# Designing a minibinder against carbon monoxide dehydrogenase

The target is carbon monoxide dehydrogenase, possibly a single domain of it.

Target sequence: MRATLRSIWREKLTYGRFRGADSRRLRKGDCFVKVDGSYTFNTDRETVWNALLSPDVLSGCIPGSEKFVSTGPESYDIAMRIKIAAMTGNYTGKITIRNRVDLQSYTMIVEGTGRSGTVRGEGDFTFTETNGVTTVNIVGDARVSGVIARVGQRLLGSASKMLMNQFFDCLKSKVEA

Starting binder: NDSKKKMGEVLSYTFFYTLIIAIELAEIFEKNGGDPKKTAKDFKKVFKIPTKELEKVLKELED

Computed backbone of the complex, before any changes:
């Protein structure tokens, strides 16, 4: 039993690396996650855009946020402290913004690390407005290292979607009230 | 000059946050022996996430 389970895990983790072009089925400590979404707001685009620059939204809608400090043109140092079940995780990272068109779009690159893993992600964010309704579209992906392979790919996708939806629900409550 | 700095891109921070919390969820789920109820209880102490919704997501990984 032990040898069989171990052999299966090793084959699954290394199998994807053999094929180069399609490695998403097996990851040796890595998971690749798509983070896509489309969210609508019954308000103008500038109101949504400006709320996403607001410390009140950060502190009110993102538990555990600690640091978000500009380190240059379109770059930021970030930190968060997360305490769950008496375990404390400190995460630090960098955000880089590229191709910014005010009120319309930008590309985000994030790299971060902490006790449980490392993240590198990219996202394209677009803001459109029609008849007083703003739509924010997110097309992004990330590589996450250090995740337990058995649950990693599916759990990261499902959990990320759930958490993103909760953030946007909170954001709606702040901009539509 | 501080007036020329834009305070954070909250959306970008949120993107990072969701990935980090998802990582922690996976770690705690494995540490709890794959128990959805125990894991959801551990998370509700920190995050105001509906426990039943989180438990449902975790149960789908058992099957």
């Amino acid at each position: 039993m032990r040898a069989t389970l171990r052999s299966i895990w090793r084959e699954k983790l290394t199998y994807g690396r053999f094929r180069g072009a399609d490695s998403r089925r097996l990851r040796k400590g890595d998971c690749f996650v798509k983070v896509d979404g489309s969210y609508t707001f019954n308000t103008d685009r500038e109101t949504v855009w400006n709320a996403l620059l607001s410390p009140d939204v950060l502190s009110g809608c993102i538990p555990g946020s600690e640091k978000f400090v500009s380190t240059g043109p379109e770059s930021y140092d970030i930190a968060m402290r997360i305490k769950i079940a008496a375990m404390t995780g400190n995460y630090t990272g960098k955000i880089t913004i590229r191709n910014r068109v005010d009120l319309q779009s930008y590309t985000m690159i994030v790299e971060g690390t902490g006790r449980s893993g490392t993240v590198r992600g990219e996202g394209d964010f677009t803001f459109t407005e029609t008849n007083g309704v703003t739509t924010v579209n997110i097309v992004g992906d990330a590589r996450v290292s250090g995740v337990i392979a058995r649950v990693g790919q599916r759990l990261l996708g499902s959990a990320s979607k759930m958490l993103m939806n909760q953030f946007f629900d909170c954001l709606k409550s702040k901009v539509e009230a | 000059n501080d007036s020329k700095k834009k305070m954070g891109e909250v959306l970008s921070y949120t993107f990072f946050y969701t990935l980090i919390i998802a990582i922690e969820l996976a770690e705690i789920f494995e540490k709890n022996g794959g128990d959805p109820k125990k894991t959801a209880k551990d998370f509700k102490k920190v995050f105001k996430i509906p426990t039943k919704e989180l438990e449902k997501v975790l149960k789908e990984l058992e099957d």

All structures and binding outcomes here are computed predictions, and none has been tested by experiment.

## The binder's first helix

Q: In what direction, if any, does I20M move predicted binding?

A: Upward. Ile20, in helix 1, rests against the target's Met80 and Tyr91. Methionine keeps Tyr91 and trades Met80 for Val119, so its longer, flexible side chain may suit this hydrophobic patch better. This design becomes the template, the best so far and the base for further replacements.

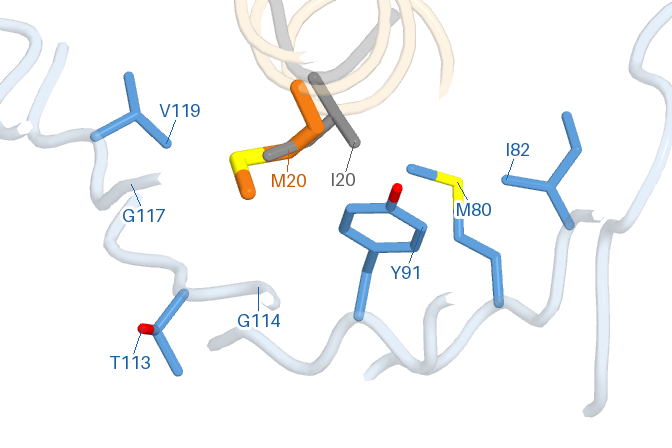
I20M near target Met80, Tyr91 and Val119, with the old side chain gray, the new one orange and target residues blue. The close-ups each come from a single predicted structure, whose polar contacts are dashed; the text follows the consensus of the predictions, so the two can differ.

Q: Assuming the E24K design were built, would it beat the template at binding?

A: Probably not; it is predicted to fall short. Glu24, in helix 1, hydrogen-bonds to the target's Tyr91 and Ser116. Lysine cannot accept hydrogen bonds and lies against target Met87 instead, which likely explains the setback. The template stays.

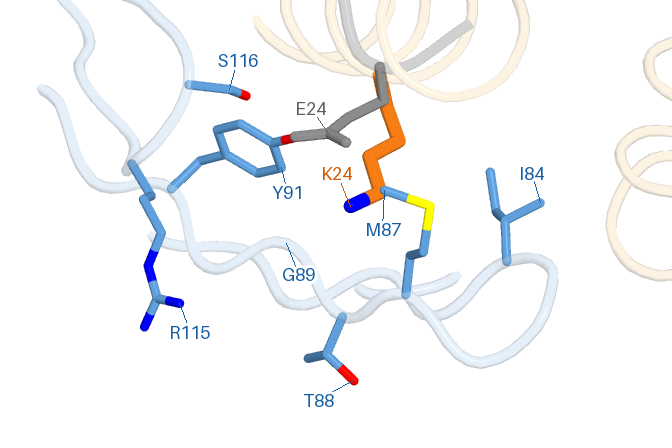
E24K with target Met87, Tyr91, Arg115 and Ser116.

Q: Would a design with V10S and A22S bind more weakly than the template, or more strongly?

A: Much more strongly, by prediction. In helix 1, Ser10 gives up valine's packing against target Leu58 but hydrogen-bonds to that residue's backbone. Ser22 keeps alanine's contact with target Leu156 and adds a hydrogen bond to Ser160. Small hydroxyl groups seem to suit these sites, though neither replacement can be credited alone. Both enter the template.

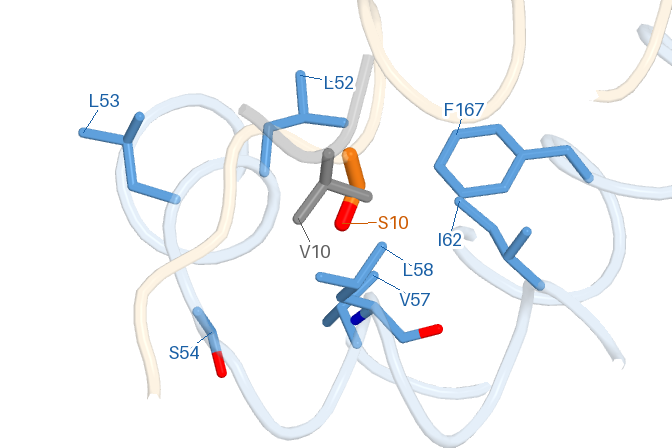
V10S with target Leu52, Leu58 and Phe167.

Q: How does binding fare with E9G and E24K?

A: It is predicted to be badly impaired, and no reliable bound structure emerges. In the template, Glu9 in the loop before helix 1 touches target Phe68, while Glu24 adds a salt bridge with target Arg115 to its hydrogen bonds. Removing one side chain and reversing the other's charge could undermine both sites. Neither is kept.

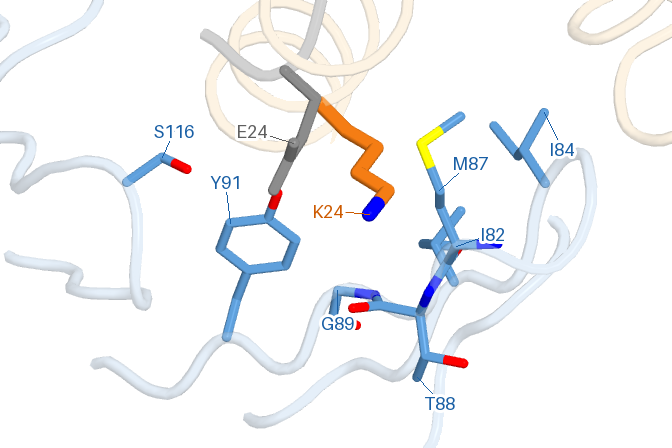
E24K with target Ile84, Met87, Tyr91 and Ser116.

## Helix 3 and the loop before helix 1

Q: Do L54H and E60H disrupt association with the target?

A: No, predicted association is essentially unaffected. Both sit in helix 3. His54 only grazes target Met162, as leucine does, and position 60 goes from a glancing contact with target Arg154 to a backbone hydrogen bond. These side chains appear to contribute little, and the template stands.

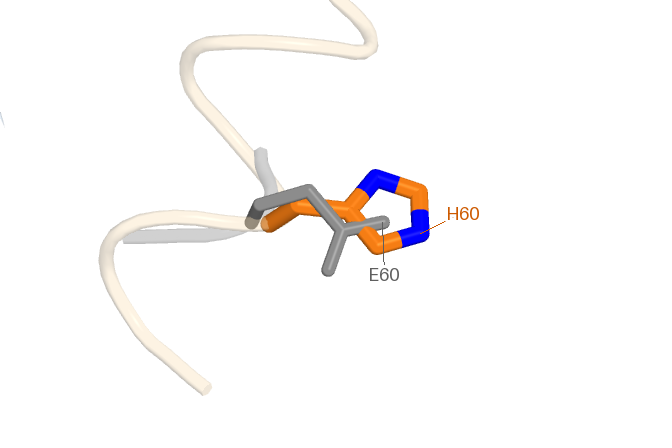
E60H, with no target residue near enough to be drawn.

Q: Which way, if any, do E9L and L61M move predicted binding?

A: Sharply downward. Leu9 adds target Tyr76 to the Phe68 contact, and Met61 in helix 3 adds target Val151 to Arg154 and Leu155. Meanwhile, binder Thr14, Ile23 and Glu24 lose packing. The larger contact patches may come at the cost of helix 1's fit, but the cause is uncertain. Both replacements are dropped.

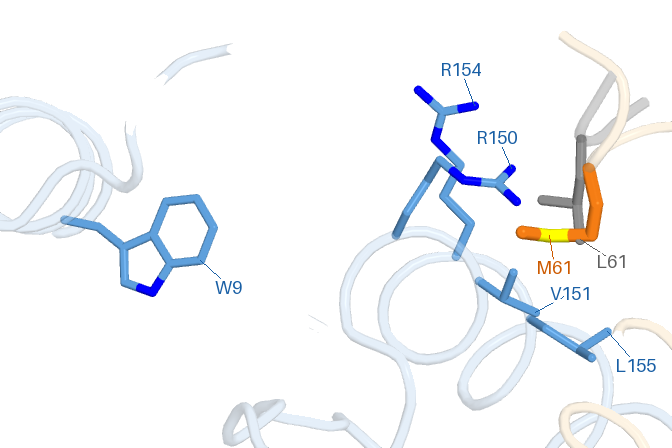
L61M with target Val151, Arg154 and Leu155.

## Position 15 and its surroundings

Q: If built, would a design with F15Y and E24A outdo the template?

A: Probably not; it is predicted to fall far short, with no dependable binding pose. Phe15, in helix 1, fills a hydrophobic pocket lined by target Val35, Met108, Val110, Gly121 and Gly140. Tyrosine's hydroxyl may not fit there, while Ala24 cannot make glutamate's polar bonds. Either could be responsible, and neither is adopted.

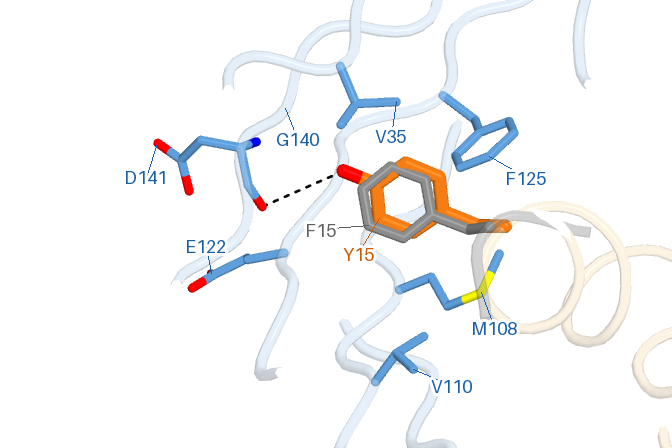
F15Y with target Val35, Met108, Val110 and Gly140.

Q: Is binding weaker or stronger with F15L, K31R and D63K?

A: Probably neither; the predictions are roughly equal. Leu15 reaches less of the pocket but keeps target Val35 and Met108. Arg31 in helix 1, like lysine, puts a positive charge near target Arg115, and terminal position 63 has no lasting contact either way. An aromatic ring at 15 seems dispensable in this combination. The template is unchanged.

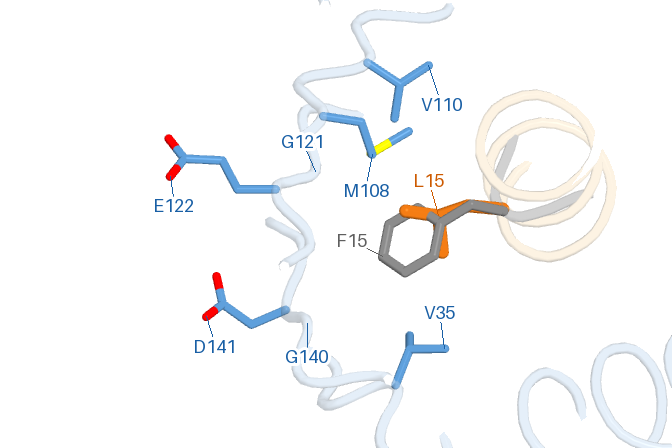
F15L with target Val35, Met108 and Val110.

Q: What is the binding outcome of F15M, F16S and I23N?

A: Predicted binding is severely impaired. Met15 still occupies the pocket. Phe16, however, spreads across a target surface including Ile78, Met80, Tyr91 and Val110, of which serine keeps only Val110. Asn23 keeps target Val144 but loses isoleucine's other partners, including Val119 and Val147. Lost hydrophobic packing along helix 1 is the likely cause, though the shares cannot be separated. None is retained.

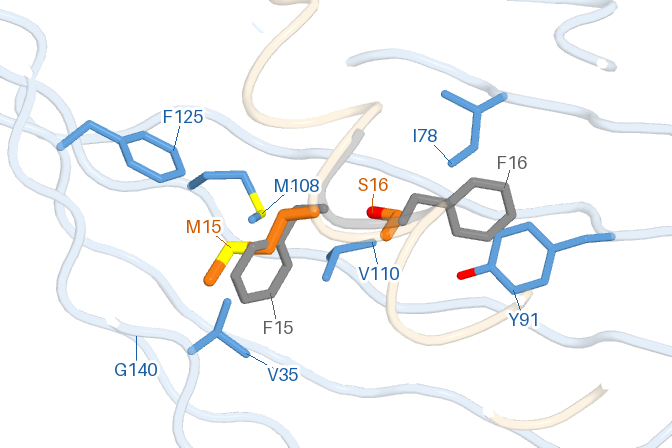
F15M and F16S with target Val35, Ile78, Tyr91, Met108 and Val110.

## The beginning of helix 1

Q: Does S10D disrupt association with the target?

A: Yes, association is predicted to weaken. Asp10 keeps the main-chain hydrogen bond with target Leu52 but loses serine's bond to the Leu58 backbone and its contact with Phe167. Aspartate cannot donate a hydrogen bond as a hydroxyl can, and its charge probably suits these nonpolar neighbours poorly. Ser10 stays.

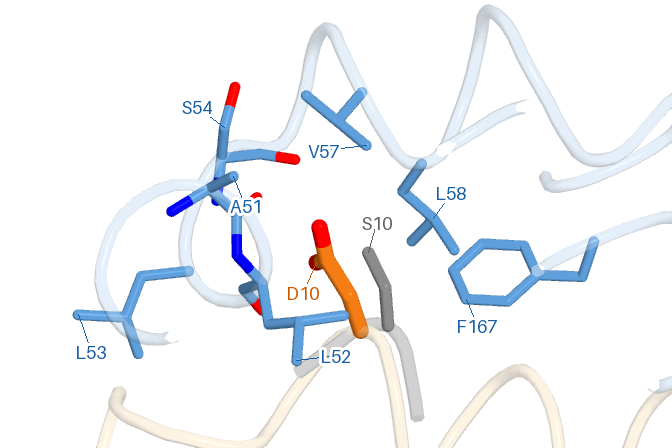
S10D with target Leu52, Leu58 and Phe167.

Q: In what direction, if any, do E9Y and E24K shift predicted binding?

A: Steeply downward. Tyr9 reaches beyond target Phe68 to Leu53, Tyr76, Ile97 and Tyr106, and hydrogen-bonds to Glu74 and Arg100. Lys24 again settles against target Met87, giving up the bonds to Tyr91, Ser116 and Arg115. E24K is unfavourable alone, so tyrosine's own effect remains unknown. The template stays.

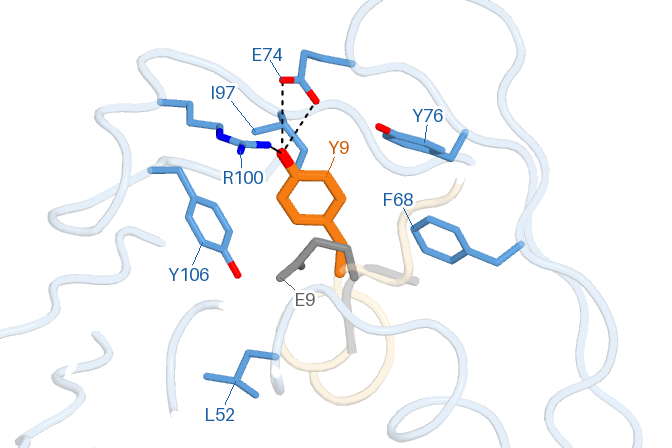
E9Y with target Phe68, Glu74, Tyr76, Arg100 and Tyr106.

Q: Assuming the T14V design were made, would it bind better than the template?

A: Probably not; it is predicted to be far weaker. Valine swaps threonine's hydroxyl for a methyl group and touches the same target residues, Ile62, Met164 and Phe167. Binder Tyr17, Met20 and Ile23 lose some packing while other contacts appear, but this does not clearly explain so large a drop. Thr14 remains.

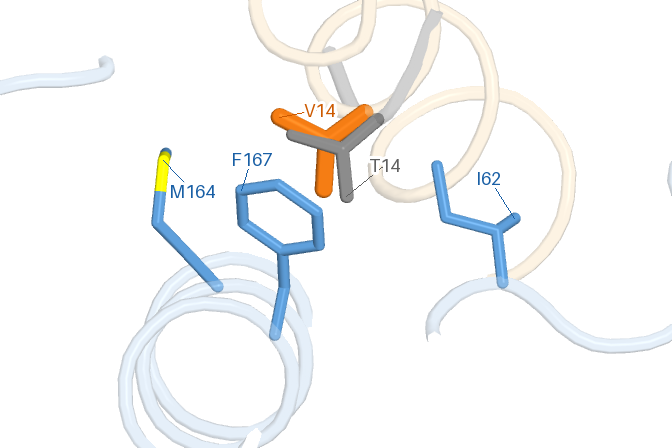
T14V with target Ile62, Met164 and Phe167.

## The ends of helix 1 and the rest of the binder

Q: Would K31V with L54H bind more weakly than the template, or more strongly?

A: Much more weakly, according to the prediction. Val31 removes a positive charge near target Arg115 and only brushes Met87, while His54 skims target Ala159 instead of Met162. Binder Glu24 loses its Arg115 salt bridge and Ile84 contact, which may outweigh any relief from repulsion. Since L54H also appears in a neutral design, K31V is the likelier cause, though unproven. Neither is kept.

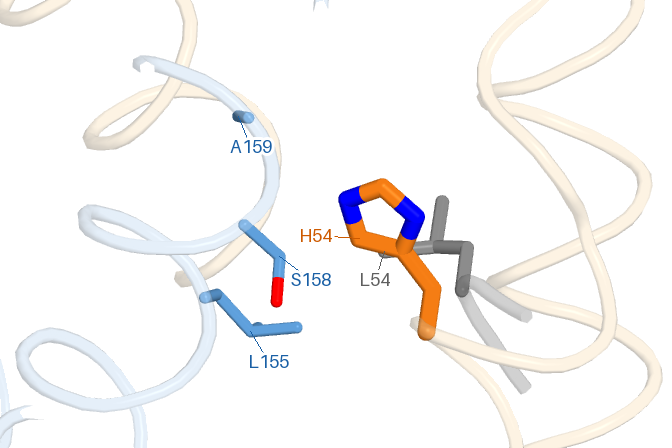
L54H, with the old binder laid onto the new pose, near target Leu155, Ser158 and Ala159.

Q: How would you characterise binding with K6F and L11N?

A: Greatly impaired, in the model. Position 6, in the opening loop, hardly meets the target as either residue. Leu11 in helix 1 nestles among target Leu52, Phe125 and Phe168; asparagine loses Phe168 and hydrogen-bonds to Tyr106. Binder Ser10 also loses its bond to target Leu58. A polar amide in this greasy pocket is a plausible cause, although it is not tested alone. The template stands.

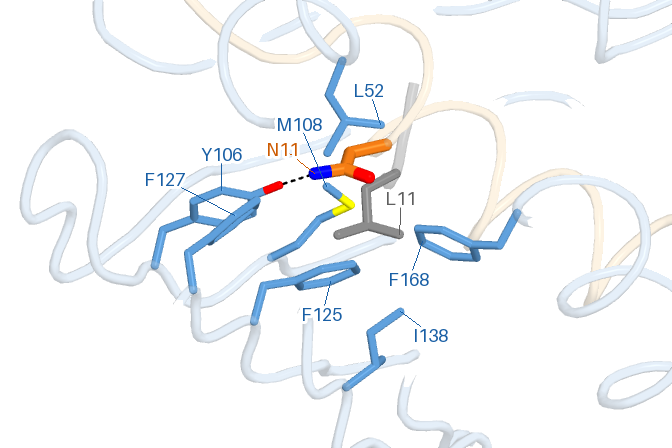
L11N with target Leu52, Tyr106, Phe125 and Phe168.

Q: Do I49V, L61A and D63Q disrupt association with the target?

A: No, association is predicted to improve. Val49, in the loop after helix 2, keeps isoleucine's contact with target Met162. Ala61 keeps target Leu155 but releases Arg154, which Gln63 now lightly touches. Smaller side chains may let the binder settle more easily, but the contacts offer no clear explanation. All three join the template.

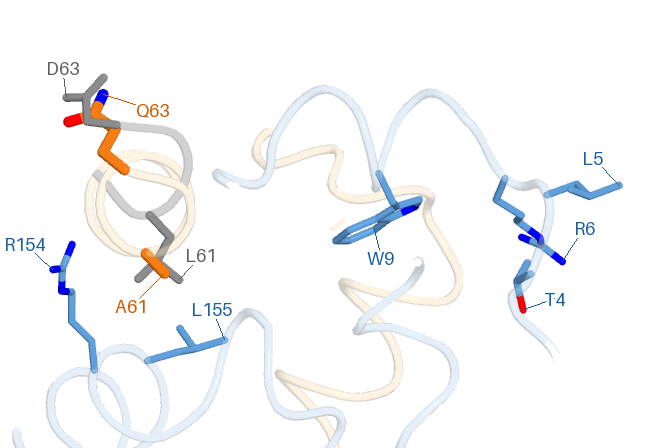
L61A and D63Q with target Arg154 and Leu155.

Q: Where, if anywhere, does F47Y move predicted binding?

A: Far downward. Phe47, in the loop after helix 2, lies against target Ala159, Met162 and Leu163. Tyrosine sits against Pro63, Ile82 and Ile84 instead, and binder Ser10 loses its bond to target Leu58. The added hydroxyl may be too bulky or polar for the original site. Phe47 stays.

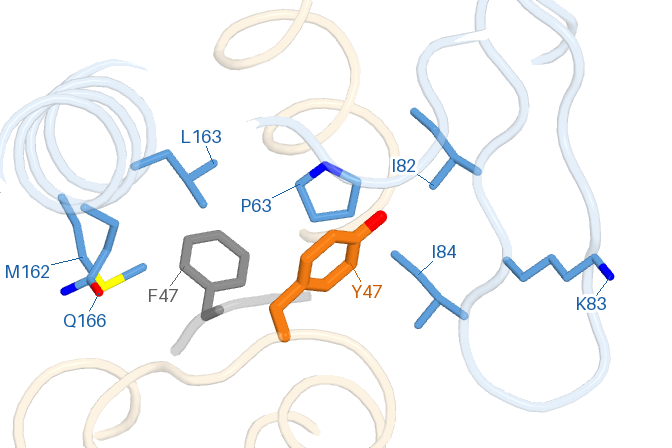
F47Y with target Pro63, Ile82, Ile84, Met162 and Leu163.

Q: If built, would a design with S12G and E24K surpass the template?

A: Probably not; it is expected to bind far worse. Ser12 in helix 1 fits against target Ile95 and Met108, which glycine scarcely reaches. Lys24 hydrogen-bonds to the backbone of target Met87 but forfeits glutamate's polar partners. Binder Ser10 loses its hydrogen bonds too, suggesting that glycine may loosen the start of the helix and add to lysine's penalty. Both are discarded.

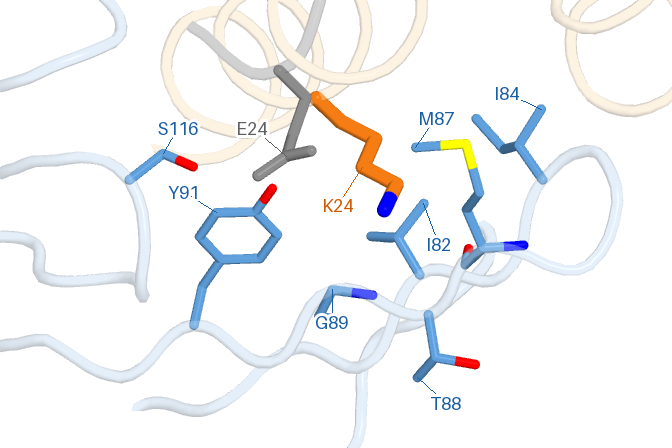
E24K with target Ile82, Ile84, Met87, Tyr91 and Ser116.

Q: Is binding weaker or stronger with F47W and K48R?

A: Much weaker, as modelled. Trp47 keeps target Leu163 and gains Pro63, but loses Ala159 and Met162. Next to it in the loop, Arg48 lacks lysine's backbone hydrogen bond to target Gln166, as does binder Val46 now. Together with F47Y, this suggests little room for a larger ring, although K48R may contribute. Neither is carried forward.

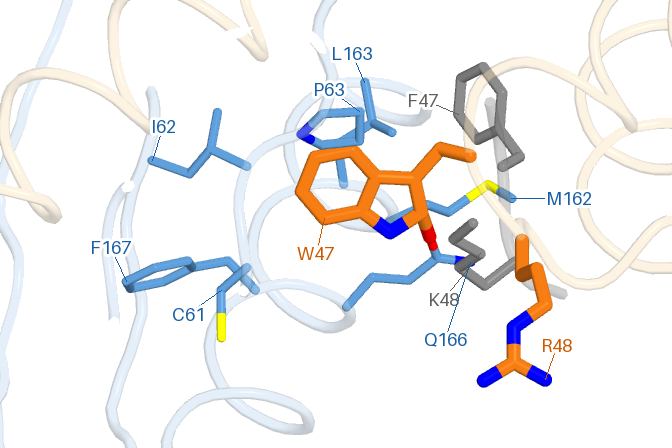
F47W and K48R with target Pro63, Met162, Leu163 and Gln166.

## What the target wants

The best design carries V10S, I20M, A22S, I49V, L61A and D63Q. It has a confidently modelled interface and is predicted to bind far better than the starting binder.

Final sequence: NDSKKKMGESLSYTFFYTLMISIELAEIFEKNGGDPKKTAKDFKKVFKVPTKELEKVLKEAEQ

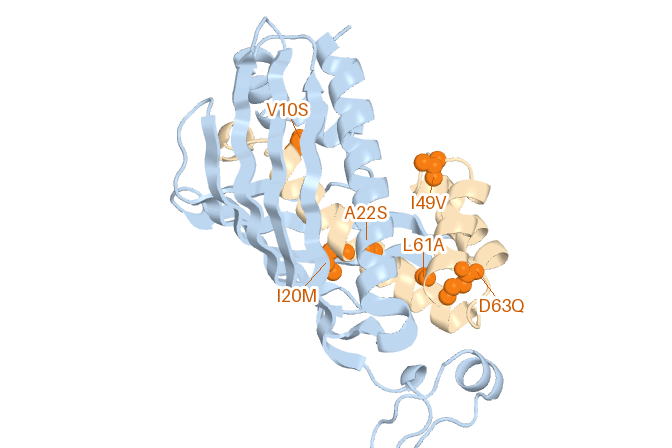
The final complex, with the target pale blue, the binder pale orange and side chains that differ from the start as orange spheres.

The predictions favour a binder anchored by the hydrophobic face of helix 1: Leu11, Phe15, Phe16, Met20 and Ile23, with Tyr13 and Tyr17 also packing broadly, though never varied. Leucine appears tolerable at 15. Among these residues, the favoured polar groups are serines at 10 and 22, supported as a pair, threonine at 14, and glutamate at 24 facing target Tyr91, Arg115 and Ser116.

Beyond helix 1, the predictions favour phenylalanine at 47 and loop backbone bonds to target Gln166. Val49, Ala61 and Gln63 are favoured as a group, while 54 and 60 tolerate histidine together.

The clearest replacements to avoid are lysine at 24, aspartate at 10, valine at 14 and tyrosine at 47. Polar residues at 11, 16 or 23, glycine at 12, tryptophan at 47 and changes at 9 are also suspect, though seen only in combinations. Extra contacts alone do not ensure better predicted binding.